# Side-chain changes in a nanobody against an Acinetobacter NUDIX protein

The target is a NUDIX domain-containing protein from Acinetobacter.

Target sequence: MSKLKISTPIVGVGVMVIDCENRVLLGHRIKTGETPTWCFAGGKIEAHESLAVSASRELFEETNLKIDHSQLKPFVVMLNHESPRVNITTGLFVQFTSDDIKQHLKVTEPHIFESWKWFSLDELPVNLFAETEVMLQFWKKQKINPNFSVYPITL

Starting nanobody, numbered sequentially along the chain: EVQLVESGGGLVQPGGSLRLSCAASGFTFGYRAMSWVRQAPGKGLEWIGRISYIGITDYNPSLKSLVTISRDNSKNTLYLQMNSLRAEDTATYYCAREASLTYDLDYWGQGTTVTVSS

Backbone model:
């Protein structure tokens, strides 16, 4: 079971939610067996899902935010060369036009995420999850972590 | 809190059929992939298969002809149909939830025991 799954590729999404003040939503990931990090909502895609549908589902599952998949725009594909298996993540974003949706935000998976918080792009926390860091580096046009390959998605 | 409760185990004759159920609560069942795993007495864990949130299945090749996994998202219930049961299918059967980022199983039920009579 587990040995056969080590060769299985992981294909996932990460979701950058941006509020009206250009702050991004990050969760404090505290899953047992991992060093704590701050990360975007996200997870593996499932068969027959579009990237946007997967992103919408993962966002709701992890934060209780209901955002229609048509609002979620892919912007970058990341290949993690440090992963022991093929590991591809697509970053998607959504920009809020009002803060009304924030009142629905909650911790839905407390064994995995301790909290969800909004951060200014100029005051990001330390210890970012690797794919989250690369998505932010790409978004901010900064030098990319050399352990990743990134591929822009033209809108 | 996440809870998974299996039921439907018991004694069955060789050649018989059995359907196990797994009642899920404490999470959005309709968005999570699920698995069945079994453990025969004195043996290690054997993965049976998985089902995606929309019903796409993937099975252990050695068990594929014997089992069918299904789900009813409106009832928060996962099913395992087993046919043509043999003595070697005697085991404790567990349902488990698949992690979001990996194929690891992050929450497990208590299990239900199936005994195929000798």

All structures and effects described here are computed predictions rather than measurements, and real binding may differ.

## 1. Mutant R97K

R97K, in the binder's CDR3, leaves predicted binding about the same. Arg97 forms a salt bridge with target Glu109, whereas lysine finds no lasting partner. Elsewhere, binder Arg32 gains a salt bridge with target Glu58 but also nears the like-charged target Arg57. The bridge to Glu109 appears dispensable, at least when the positive charge stays. The starting design remains the incumbent, the best so far.

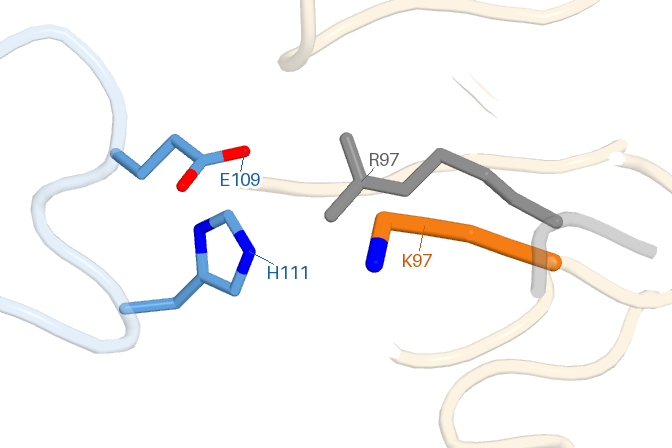
R97K near target Glu109 and His111, with the old side chain gray, the new one orange and target residues blue. The close-ups each come from a single predicted structure, whose polar contacts are dashed; a bond that most other predictions lack is treated as absent in the text.

## 2. Mutant T28Y

The predicted effect of T28Y, in CDR1, is positive. Threonine only grazes target Phe60, while tyrosine lies against the target's helical Phe60 and Glu61 and hydrogen-bonds to its Asn64. The larger ring and its hydroxyl probably reach a surface that threonine cannot. Although binder Ile54 loses contact with target His48, this mutant becomes the incumbent.

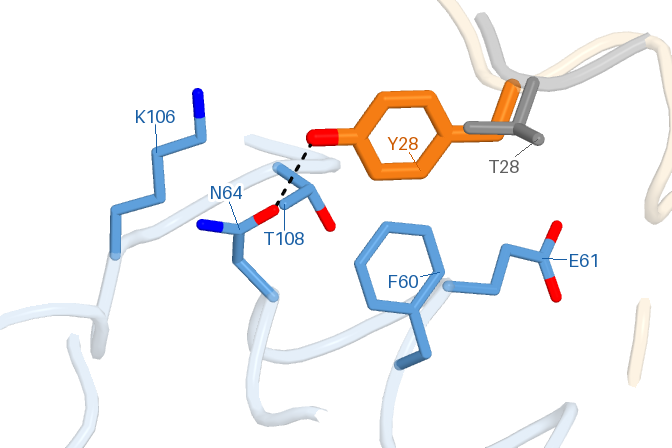
T28Y with target Phe60, Glu61, Asn64, Lys106 and Thr108.

## 3. Mutant R97I

R97I is disfavored by the calculation and is not kept. The salt bridge to target Glu109 disappears, and new contacts elsewhere, including a bridge from binder Asp58 to target Lys5, do not compensate. Since lysine loses the Glu109 bridge without penalty, the likelier cause is the missing positive charge or a poor fit of branched isoleucine at the base of CDR3.

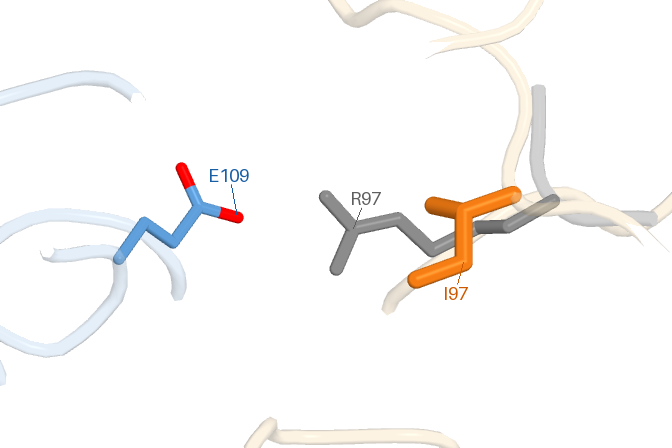
R97I beside target Glu109.

## 4. Mutant A33R, Y53K

With A33R in CDR1 and Y53K in CDR2, predicted binding is far weaker, and the incumbent stands. Binder Ala33 lightly brushes target Glu46, while Tyr53 rests on target Glu46, Glu49 and Arg57 and hydrogen-bonds to Glu49. The mutant cannot be placed reliably on the target. Nearby glutamates might seem to invite positive charges, but crowding at position 33 or loss of the ring may outweigh any attraction.

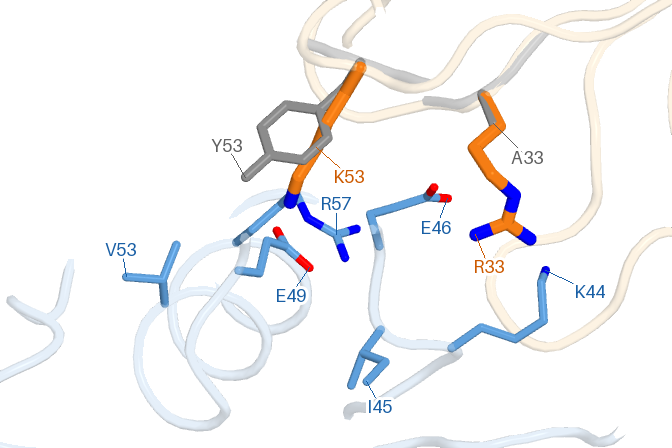
A33R and Y53K laid onto the earlier pose, near target Lys44, Glu46, Glu49 and Arg57.

## 5. Mutant G55S, Y107F

Together, G55S in CDR2 and Y107F in CDR3 are favored by the calculation, and both enter the incumbent. Neither glycine nor serine at position 55 keeps in contact with the target, and either ring at position 107 sits against target His111. The contacts therefore do not explain the gain or show which change supplies it.

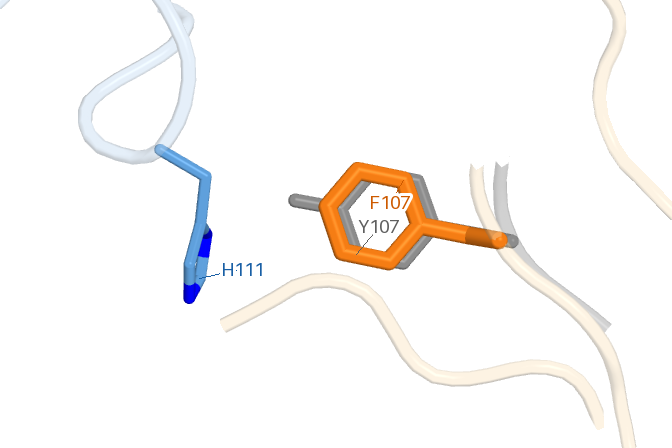
Y107F beside target His111.

## 6. Mutant S100D, T102S

The CDR3 pair S100D and T102S is predicted to bind much more weakly and is dropped. In the incumbent, Ser100 hydrogen-bonds to the backbone of target Gly42 and Lys44 and to target Glu58 and Glu62, while the backbone of binder Thr102 also bonds to Lys44. No dependable pose emerges for the mutant. Repulsion between aspartate and the glutamates is a plausible cause, though the changes are not separated.

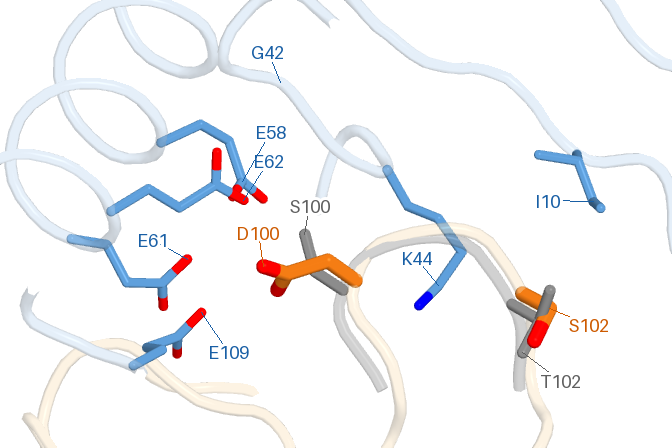
S100D and T102S among target Gly42, Lys44, Glu58 and Glu62.

## 7. Mutant Y28Q

Y28Q is inferior by the score. The incumbent's Tyr28 covers target Phe60, Glu61 and Thr108 and hydrogen-bonds to Asn64, whereas glutamine merely skims Phe60 and Glu61. Like threonine, it seems to lack the broad face that suits this patch, and tyrosine stays.

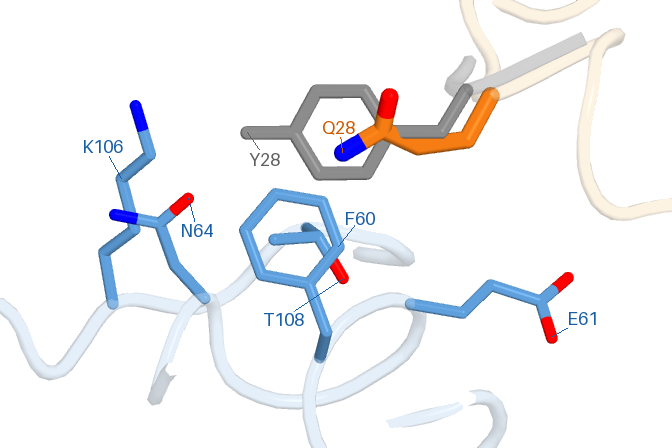
Y28Q with target Phe60, Glu61, Asn64 and Thr108.

## 8. Mutant Y31L

The CDR1 mutant Y31L is predicted to bind more tightly and becomes the incumbent. Leucine meets the same target residues as tyrosine, namely Arg57, Phe60 and Glu61, so the contacts alone give no reason. A compact aliphatic group may simply fit this helix face more comfortably.

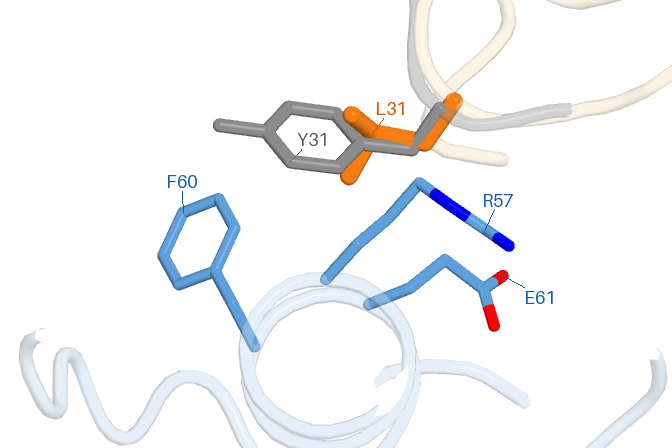
Y31L against target Arg57, Phe60 and Glu61.

## 9. Mutant F107Y

F107Y is essentially neutral in the calculation, and the incumbent keeps Phe107. Tyrosine touches target His111 more lightly than phenylalanine does, at no evident cost. This hints that G55S contributes to the gain in mutant 5, although the background now also includes binder Leu31.

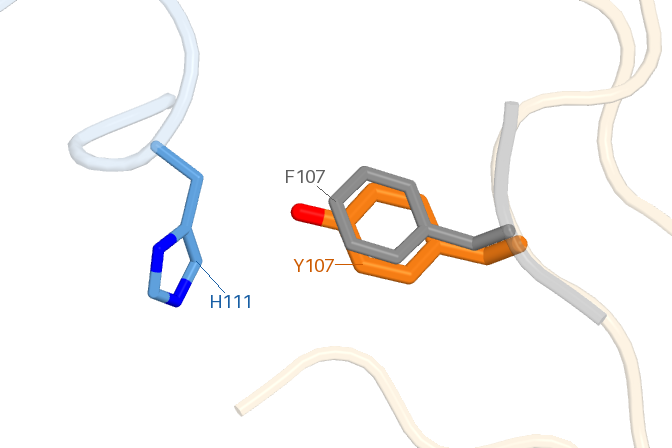
F107Y beside target His111.

## 10. Mutant R50E, I56Q

Combining R50E and I56Q in CDR2 has a strongly negative predicted effect, and neither is kept. Binder Arg50 forms a salt bridge with target Glu46, and Ile56 nestles against target Ala47 and His48. The mutant's position on the target is uncertain. Reversing the charge opposite Glu46 probably creates repulsion, but replacing the hydrophobic isoleucine may also matter.

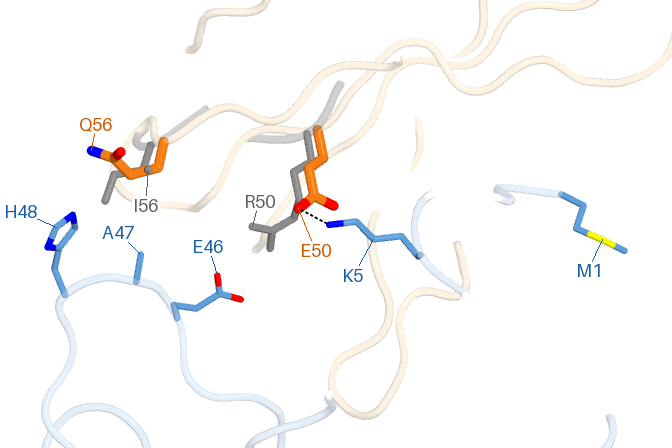
R50E and I56Q near target Lys5, Glu46, Ala47 and His48.

## 11. Mutant R50N, S100W

The calculation heavily disfavors R50N with S100W, leaving the incumbent unchanged. The mutant has no trustworthy pose, so only the old contacts offer clues. Asparagine cannot reproduce the salt bridge to target Glu46, and tryptophan is probably too large for serine's polar niche among target Gly42, Lys44, Glu58 and Glu62. Either change could be responsible.

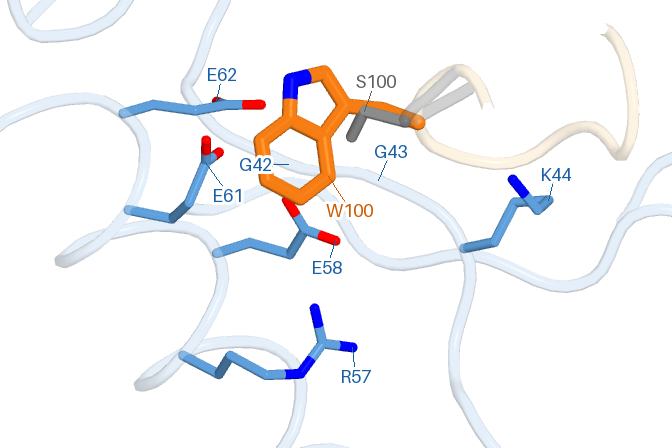
S100W laid onto the earlier pose, among target Gly42, Lys44, Glu58 and Glu62.

## 12. Mutant Y53R, I56N

Y53R with I56N is far inferior by the score and is set aside. No convincing complex is predicted. In the incumbent, Tyr53 and Ile56 together cover the target loop from Glu46 to Glu49. Arginine would bring a positive charge near target Arg57, and asparagine offers less nonpolar surface to Ala47 and His48; both may contribute.

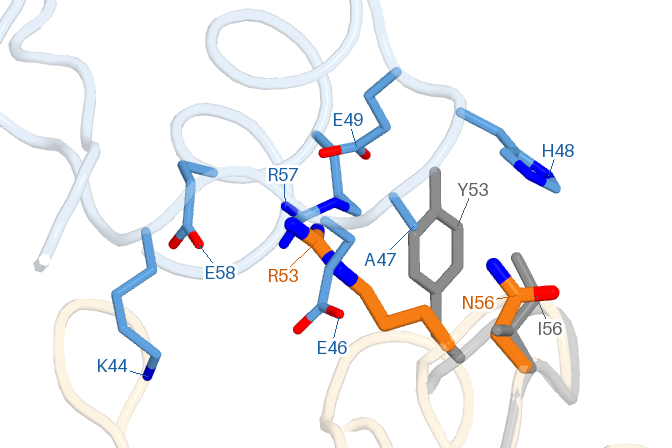
Y53R and I56N laid onto the earlier pose, near target Glu46, Ala47, His48, Glu49 and Arg57.

## 13. Mutant I56F

Predicted binding is weaker with I56F, so isoleucine stays. Phenylalanine retains the contact with target His48 but loses Ala47, while framework Leu45 of the binder picks up target Met1. Hydrophobicity alone seems insufficient here, and isoleucine's branched shape may match the loop better than a flat ring.

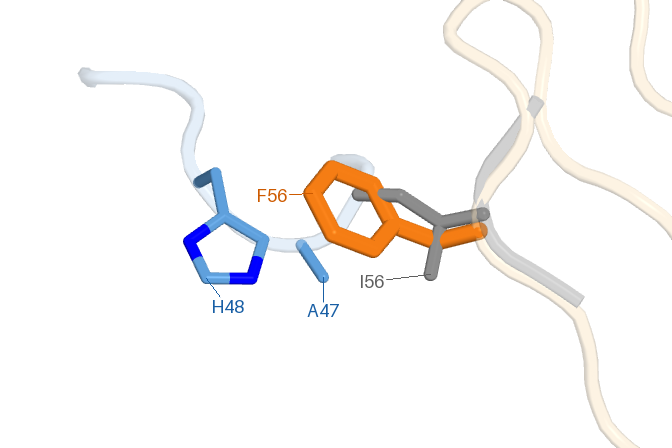
I56F beside target Ala47 and His48.

## 14. Mutant I56K, L101E

The mutant carrying I56K and the CDR3 change L101E is predicted to bind far more weakly and is discarded. In the incumbent, Leu101 leans on target Arg29 and Phe129, and Ile56 on target Ala47 and His48. The new contacts cannot be modelled with confidence. Placing charges at both packing sites is probably costly, but each change's share is unknown.

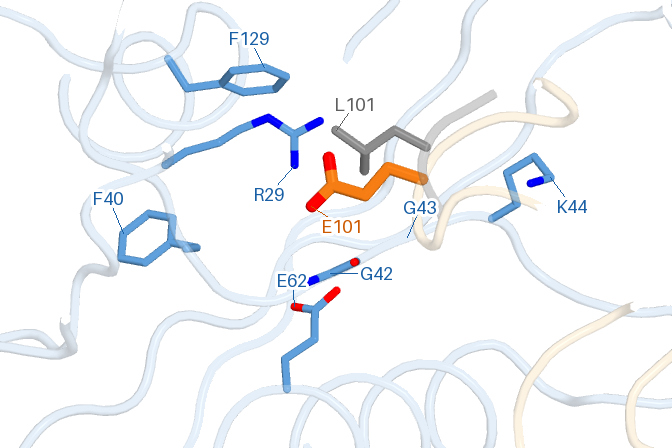
L101E laid onto the earlier pose, near target Arg29, Phe40, Glu62 and Phe129.

## 15. Mutant F27D

F27D, in CDR1, is strongly disfavored by the calculation, and the incumbent holds. Phe27 makes only glancing contact with target Glu109 and aspartate makes none that persists, which hardly explains so large a loss. Phenylalanine here often supports the fold of CDR1, so a charged replacement may unsettle the loop that presents binder Tyr28, Leu31 and Arg32.

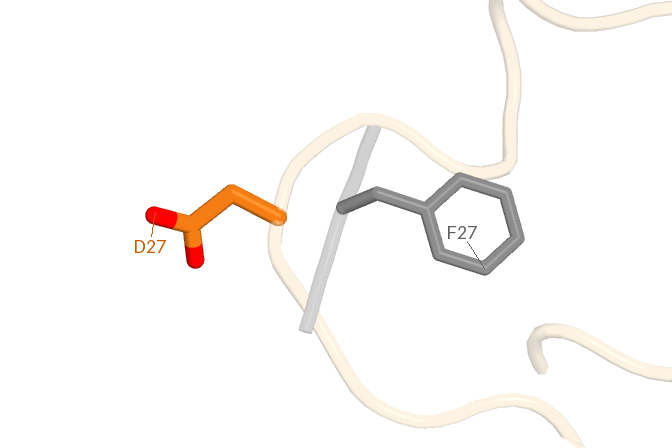
F27D with the old binder laid onto the new pose and no target residue close enough to draw.

## 16. Mutant T102D

T102D makes no appreciable difference to predicted binding and is not adopted. Both threonine and aspartate hydrogen-bond to target Lys44 through their backbone, which probably explains why the side chain can vary.

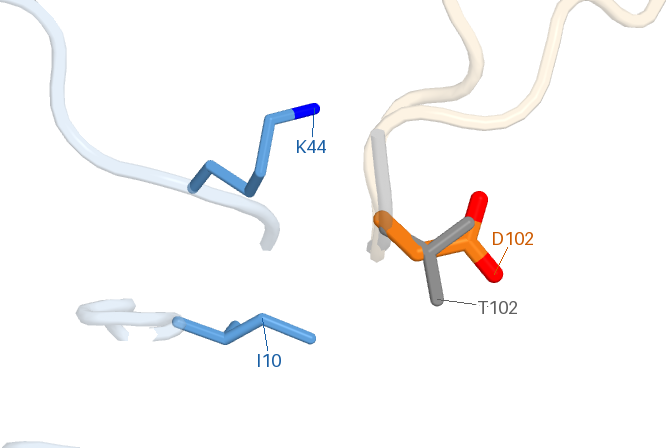
T102D with target Ile10 and Lys44.

## The resulting design

The best design carries T28Y, Y31L, G55S and Y107F. It is predicted to bind far more tightly than the start, with a confidently modelled interface.

Final sequence: EVQLVESGGGLVQPGGSLRLSCAASGFYFGLRAMSWVRQAPGKGLEWIGRISYISITDYNPSLKSLVTISRDNSKNTLYLQMNSLRAEDTATYYCAREASLTYDLDFWGQGTTVTVSS

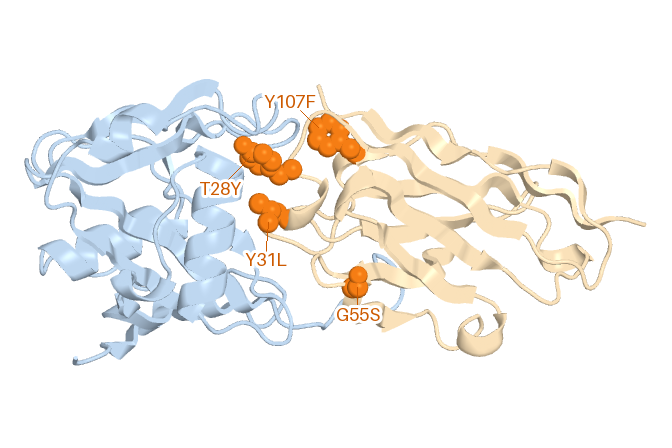
The final complex, with the target pale blue, the binder pale orange and side chains that differ from the start as orange spheres.

## What the target wants from a binder

In CDR1, the predictions favor tyrosine at 28 and leucine at 31 against the target helix bearing Phe60 and Glu61, with binder Arg32 pairing with target Glu61 and Glu109. In CDR2, they favor keeping Arg50 opposite target Glu46, with aromatic Tyr53 and branched Ile56 covering the same target loop.

In CDR3, the favored design has small, polar Ser100 bonding to the target's backbone and glutamates, hydrophobic Leu101 against target Phe129, and backbone hydrogen bonds to target Lys44. Binder position 97 accepts arginine or lysine, 102 threonine or aspartate, and 107 phenylalanine or tyrosine.

The single changes that the predictions advise against are Y28Q, I56F, R97I and especially F27D. Charged residues at binder positions 53 or 101, loss of Arg50, and acid or bulk at 100 also look risky, although that evidence comes only from paired changes.